# A helical minibinder against a DUF2147 protein

The starting design is a 93-residue minibinder that lays helices 1 and 2 across strands and loops of its target, a DUF2147 domain-containing protein from Cellvibrionaceae.

Target sequence: MVHCQQSIPNIITKEKNMRSIKTLAWAALIALSASTQANDEVLGQWNTLDRFGEPESLVELYREGDTLQGKIIKLYDPAKQNAVCEECFDHRENQPIAGLVFITGLESAGDQWVNGTVLDPETGSEYDCKLWLDGDTLKLKAGFGFIAQTREWSRAAD

Starting binder: QELLERLRKEFKEINKTFREEMKEEAKRKKKQGDDEFFNEKFMKKFYKAFKKLRKAYKKAKKRLQKNPSDGGLASAISELDRTLDEVIRSIRQ

Predicted complex (target, then binder):
Amino acid sequence: MVHCQQSIPNIITKEKNMRSIKTLAWAALIALSASTQANDEVLGQWNTLDRFGEPESLVELYREGDTLQGKIIKLYDPAKQNAVCEECFDHRENQPIAGLVFITGLESAGDQWVNGTVLDPETGSEYDCKLWLDGDTLKLKAGFGFIAQTREWSRAAD
Amino acid sequence: QELLERLRKEFKEINKTFREEMKEEAKRKKKQGDDEFFNEKFMKKFYKAFKKLRKAYKKAKKRLQKNPSDGGLASAISELDRTLDEVIRSIRQ
């Protein structure tokens, strides 16, 4: 359909809009209550979620000097245990996705980490990214300026 | 091995330039009053353009592996630069 309203799957658009509205309200409330910096609270292990809300991978966020990095610890799908980054074109080419550093260059800016780069290992594409906490949920925004998508990660149990 | 590494390094710089152009084009759409929330057409352009760049890199890499020479490397870099120019023009449409 050539109309903008039908160029996006209804389920994804409806779900994203409703969650975005509720998330924005919660983010505003959390931002007010979290007036202190939450920079180091993002450190540790997180479950990335697929678009159905199921855990896709375990990642670790950690400091590298003054920047924040992210590493894929493992993929939850056993069929992908030995997956490599075939589409990567830098030093990560054909390296195992488990153990791959895929987020780099994030700089602390108040309660956010900004100006980073995130790799999609399935396509080799790289995006600008930033991340922050919204309550117990980690938000990762990836794209090019205002044309971007925000993903939600949940903290992993120890 | 050295020639392939030089080609890979050059493609990394091409991708960096490509990403900066995507960011600048996103700014231009905002200034023109385009939809800022989600732009499926913009993301389709990105995916198409990146796939073209990656395909050109894979092709250049394969040819350089078969004929590793300084002339082959120069030809490969020139082809990648031309492809970058093509995709940037396509994105700016």

The binder's F11, N15, F50 and Y57 gather around the target's loop residue F89, while its M22, A26, F42 and F46 meet the target's F144. Basic binder side chains pair with the target's E87, E93 and D128. All structures and effects here come from comparing computed interfaces, and none is measured. Each mutant is built on, and judged against, the best design so far, called the incumbent.

## K29W

K29, in the binder's helix 1, has no lasting contact with the target. The model estimates that K29W boosts binding, and the mutant becomes the incumbent. The tryptophan only grazes the target's I147. It may offer some cover to that nonpolar loop, but so light a touch hardly explains the gain.

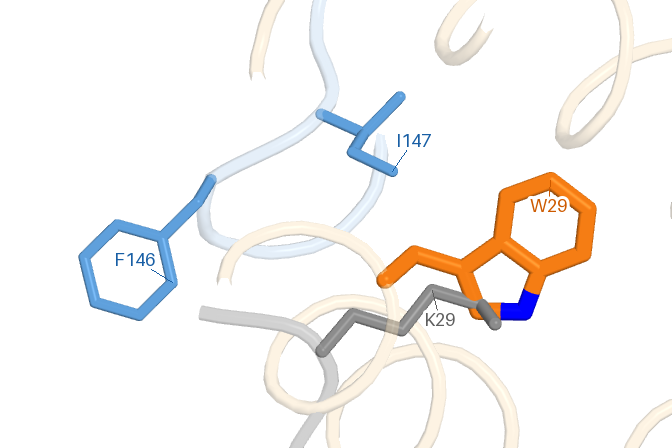
K29W near the target's F146 and I147, with the old side chain gray, the new one orange and target residues blue. Each close-up shows one of several predicted models, with close polar atoms joined by dashes; the text follows the consensus of the predictions, so the two can differ.

## R8Y

R8, early in helix 1, rests against the target's F89 and D90. With R8Y, the complex is predicted to form about as readily, so the incumbent stays. The tyrosine touches only D90. Elsewhere, the binder's E36 meets the target's A148, and its K58 loses a salt bridge to the target's E87. Arginine seems dispensable here in this design.

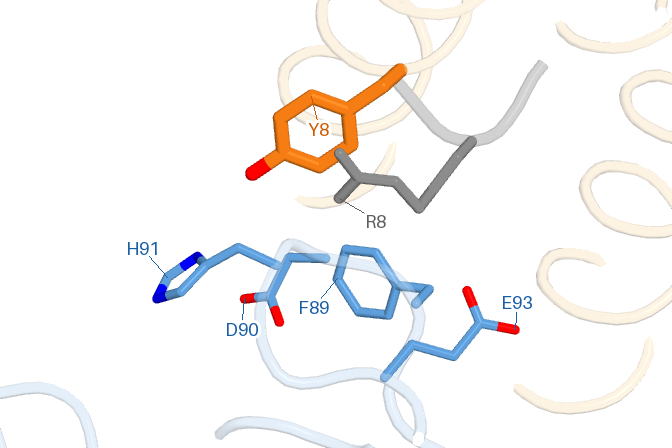
R8Y with the target's F89, D90, H91 and E93.

## F46L

F46, in helix 2, lies against the target's S125, Y127 and F144. By the model's reckoning, the F46L mutant is a far weaker binder than the incumbent. Leucine reaches only F144, and other contacts go too, including the hydrogen bond from the binder's N15 to the target's E126. A broad, flat ring probably spans this strand surface in a way that a shorter, branched side chain cannot.

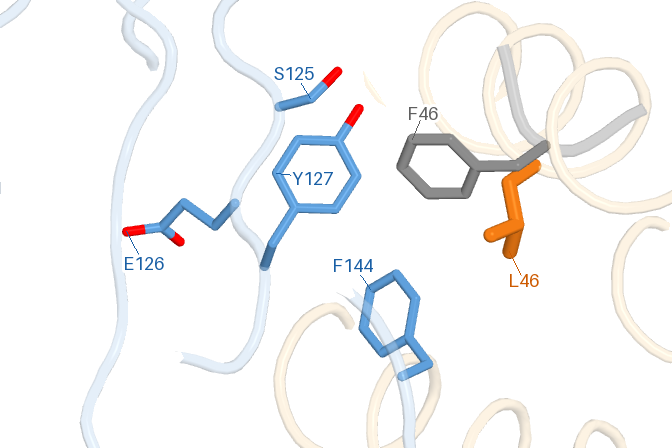
F46L with the target's S125, E126, Y127 and F144.

## E36D + R54L

Both positions are in helix 2, where E36 makes no stable target contact and R54 packs and pairs with the target's E87. The predicted effect of E36D + R54L on affinity is beneficial, and both replacements carry forward. D36 forms a salt bridge with the target's K141, while L54 gives up the charge pair but lies against both E87 and F89. The new salt bridge, the nonpolar cover for F89, or both could account for the gain.

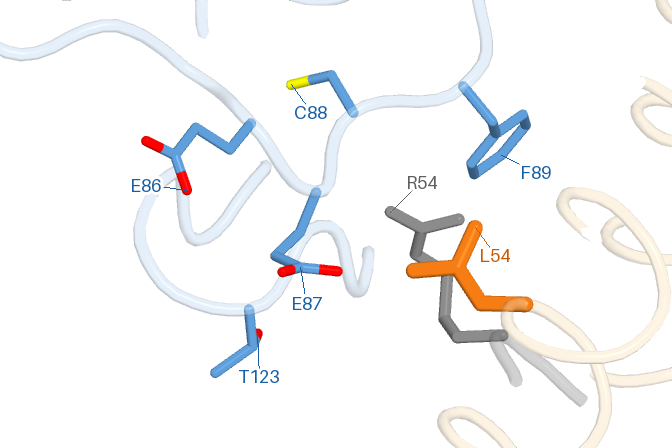
R54L with the target's E86, E87, C88, F89 and T123.

## R19T

R19, in helix 1, hydrogen-bonds to the target's T117, leans on E126 and F144, and forms a salt bridge with D128. The model estimates that R19T diminishes binding, so it is dropped. Threonine keeps only the F144 contact, and the binder's N15 loses its bond to the target's E126. The short, neutral side chain presumably cannot reach the polar strand residues that arginine ties together.

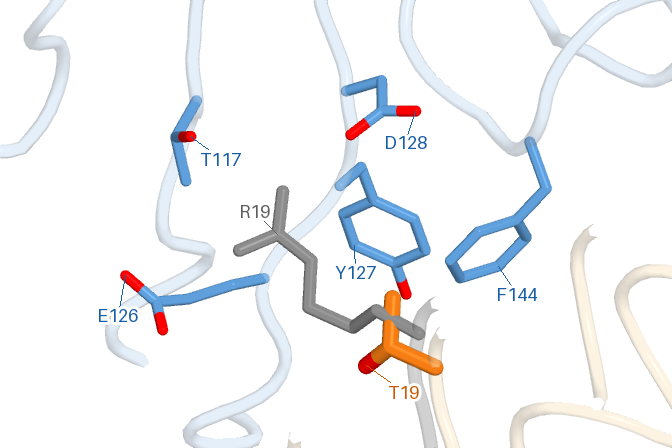
R19T with the target's T117, E126, Y127, D128 and F144.

## N15D + R19K

N15 touches the target's F89 and hydrogen-bonds to E126, one helical turn from R19 and its links to the target's T117 and D128. With N15D + R19K, the complex is predicted to form less readily, and the incumbent stands. D15 retains only F89 and K19 only F144. Aspartate lacks asparagine's hydrogen-bond donor, and lysine keeps the charge without arginine's forked head, so either could be responsible.

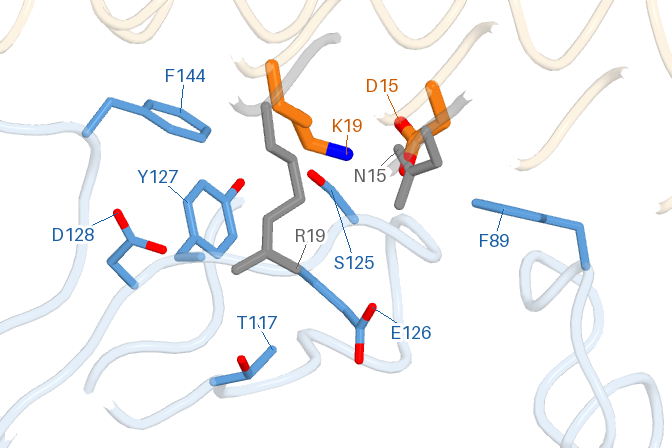
N15D and R19K with the target's F89, T117, S125, E126, Y127, D128 and F144.

## F46Y

This replacement adds a hydroxyl to the ring that covers the target's S125, Y127 and F144. The F46Y mutant is expected to bind about as well as the incumbent, which keeps phenylalanine. Tyrosine preserves that packing and adds a hydrogen bond to the backbone of the target's E126. The ring appears to be what matters, with the new bond perhaps only repaying the cost of taking the hydroxyl out of water.

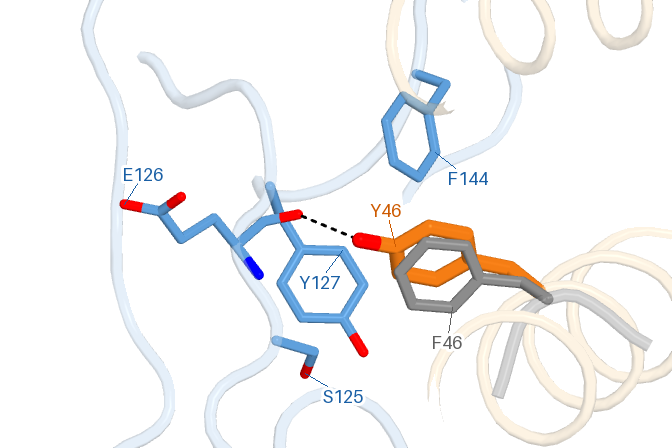
F46Y with the target's S125, E126, Y127 and F144.

## F11Q + R19K + K23L + F38Y

In the incumbent, F11 rests on the target's F89, R19 and K23 both pair with the target's D128, and F38 touches the target's Q149. The predicted effect of F11Q + R19K + K23L + F38Y on affinity is strongly detrimental, and none is kept. The binder shifts on the target, leaving Q11 and Y38 without lasting contacts. K19 bonds to the target's E126 backbone, and L23 meets its F144. Losing aromatic packing along with the charge pairs to D128 is a plausible cause, though no single replacement can be blamed.

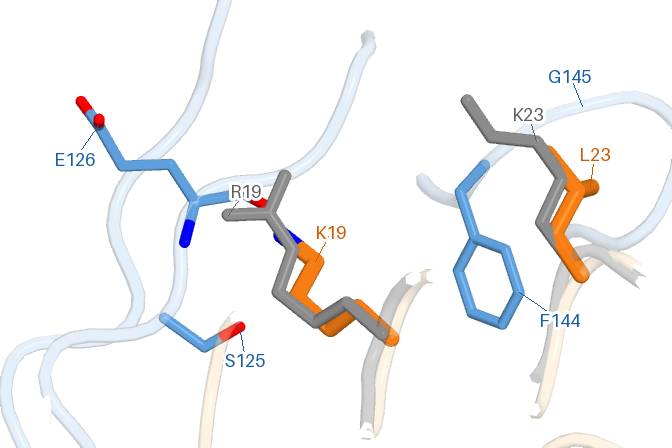
R19K and K23L with the target's S125, E126, F144 and G145, the old binder superimposed on the new pose.

## K23R + E40D + Y47P + K61R

K23 pairs with the target's D128. Along helix 2, E40 has no regular partner, Y47 touches the target's T123, and K61 pairs with the target's E93. The model estimates that K23R + E40D + Y47P + K61R boosts binding, making this mutant the incumbent.

Both arginines preserve their salt bridges, and R23 also lies against the target's F144. D40 brushes the target's Q149, and P47 still touches T123. The binder's M43 gains contact with the target's A148 and its K58 bonds to the target's E86 backbone, while its Y57 leaves F89. Arginine's added packing may help, as might a proline-induced adjustment of helix 2, but their shares cannot be separated.

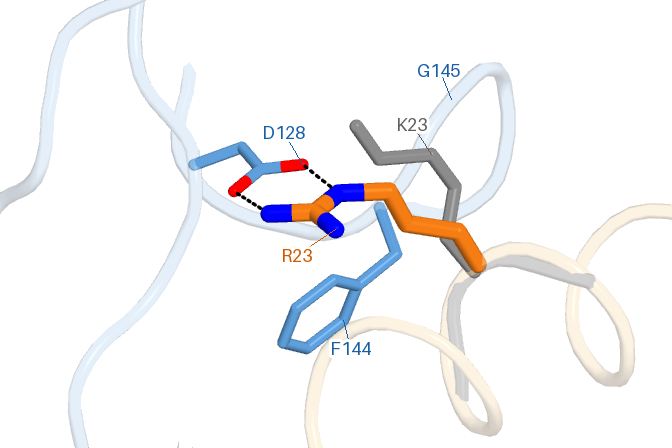
K23R with the target's D128, F144 and G145.

## N15D + R19N + N39D + F50W

N15 and R19 hold the target's E126 and D128, respectively. In helix 2, N39 touches the target's I147 and bonds to its A148 backbone, while F50 covers its F89, G124 and S125. With N15D + R19N + N39D + F50W, the complex is predicted to form far less readily, so the incumbent remains.

W50 keeps its packing and adds bonds to the target's T123 and G124 backbone. However, D15 puts negative charge beside E126, N19 touches only F144, and D39 loses the A148 bond. Repulsion and lost polar contacts probably dominate, leaving tryptophan's own effect unknown.

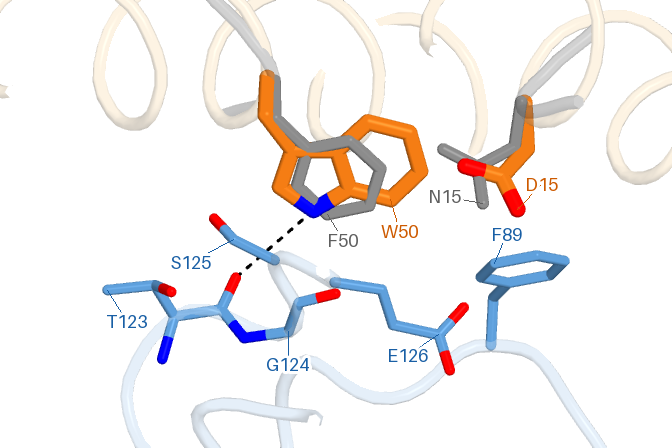
F50W and N15D with the target's F89, T123, G124, S125 and E126.

## F11R + K30E

In helix 1, F11 lies on the target's F89 and K30 on its F146. By the model's reckoning, the F11R + K30E mutant binds far more weakly than the incumbent, and it is set aside. Both new side chains keep those partners, but the binder's K12 leaves F89 and its R8 loses backbone bonds to the target's F89 and D90. Arginine may cover F89 less well than a ring does, or glutamate may suit this acidic target poorly. The contacts alone do not explain so large a drop.

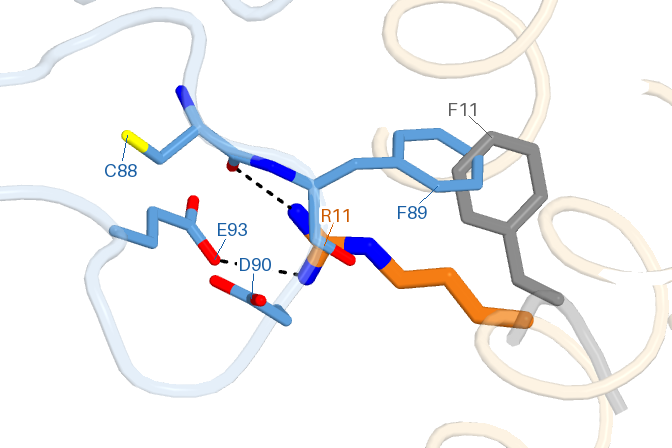
F11R with the target's C88, F89, D90 and E93.

## M43F

M43, in helix 2, nestles among the target's Y127, G143, I147, A148 and Q149. No real effect on affinity is expected from M43F, and methionine stays. Phenylalanine keeps these contacts except G143, suggesting that the site accepts either large nonpolar side chain. The binder's R8 loses its backbone bonds here too, so they seem not to be essential.

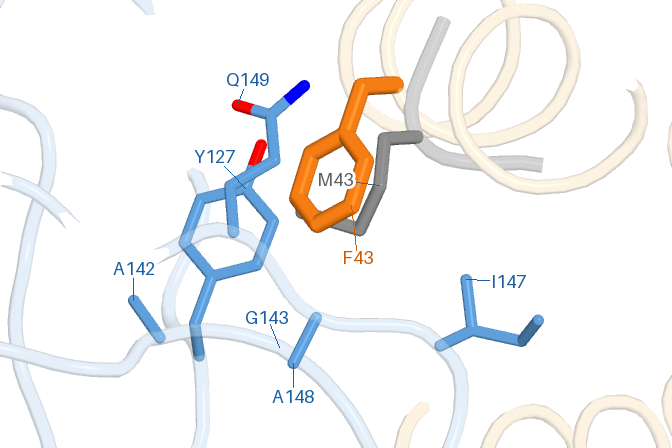
M43F with the target's Y127, A142, G143, I147, A148 and Q149.

## F46K

F46 still bridges the target's S125, Y127 and F144. The model estimates that F46K diminishes binding, and the incumbent is retained. Lysine finds no stable partner. The binder's R19 gains a salt bridge to the target's E126, but its N39 and R61 lose their links to the target's A148 and E93. As with leucine, the missing ring is the likely cause.

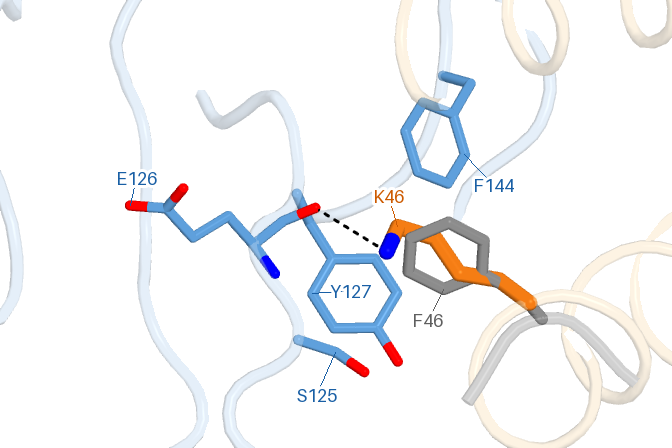
F46K with the target's S125, E126, Y127 and F144.

## K41E + F46Y

K41, in helix 2, has no persistent target contact, while F46 sits on the target's S125, Y127 and F144. With K41E + F46Y, the complex is predicted to form about as readily, and neither replacement is adopted. E41 also lacks a partner. Y46 packs against Y127 and F144 and again bonds to the target's E126 backbone, consistent with either ring serving here.

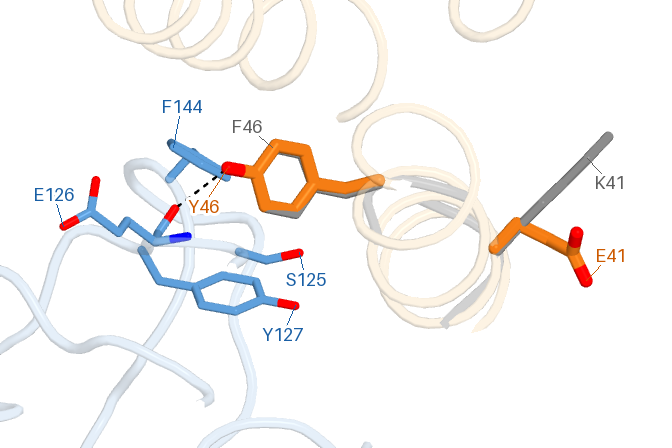
K41E and F46Y with the target's S125, E126, Y127 and F144, the old binder superimposed on the new pose.

## R19E

This replacement reverses the charge of R19, which engages the target's T117, E126, D128 and F144. The R19E mutant is expected to be a weaker binder than the incumbent and is not kept. Glutamate loses those interactions and sits close to the like-charged E126, while the binder's N15 loses its hydrogen bond. Repulsion may contribute, but neutral threonine also falls short, pointing to the loss of arginine's network as the shared cause.

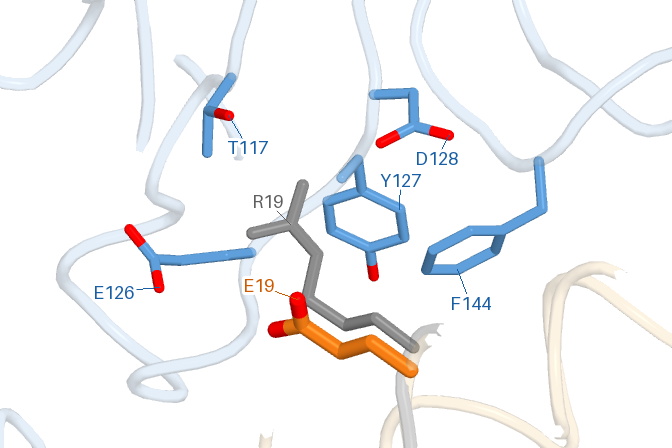
R19E with the target's T117, E126, Y127, D128 and F144.

## The resulting design

The best design overall carries K23R + K29W + E36D + E40D + Y47P + R54L + K61R. Its predicted binding is far better than the start's, and its modelled interface is confident. W29, D36 and D40 make no firm target contacts in that structure, so their contribution remains unclear.

Final binder: QELLERLRKEFKEINKTFREEMREEAKRWKKQGDDDFFNDKFMKKFPKAFKKLLKAYKKARKRLQKNPSDGGLASAISELDRTLDEVIRSIRQ

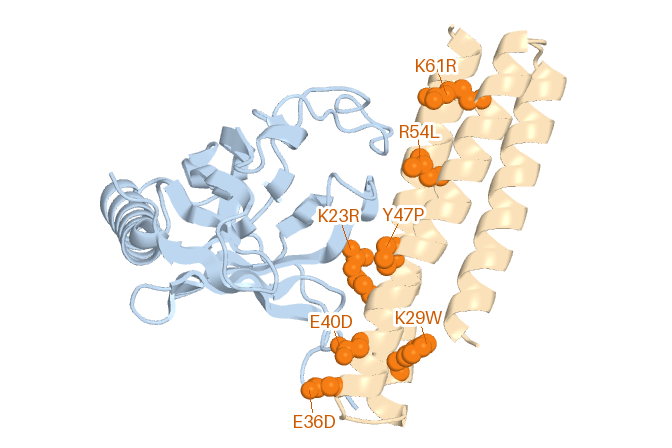
The final complex, with the target pale blue, the binder pale orange and side chains that differ from the start as orange spheres.

## What this target wants

The predictions favor an aromatic ring, phenylalanine or tyrosine, at binder position 46 over the target's Y127 and F144, and arginine at 19 reaching the target's T117 and D128. Position 43 takes methionine or phenylalanine. Leucine or lysine at 46 and threonine or glutamate at 19 are best avoided.

On evidence from combined replacements only, the predictions also favor F11 and L54 around the target's F89, N15 bonding to its E126, and arginines at 23 and 61 facing its D128 and E93. They argue against negative charge beside the target's E126 and D128, and against giving up existing packing or salt bridges just to gain a backbone hydrogen bond.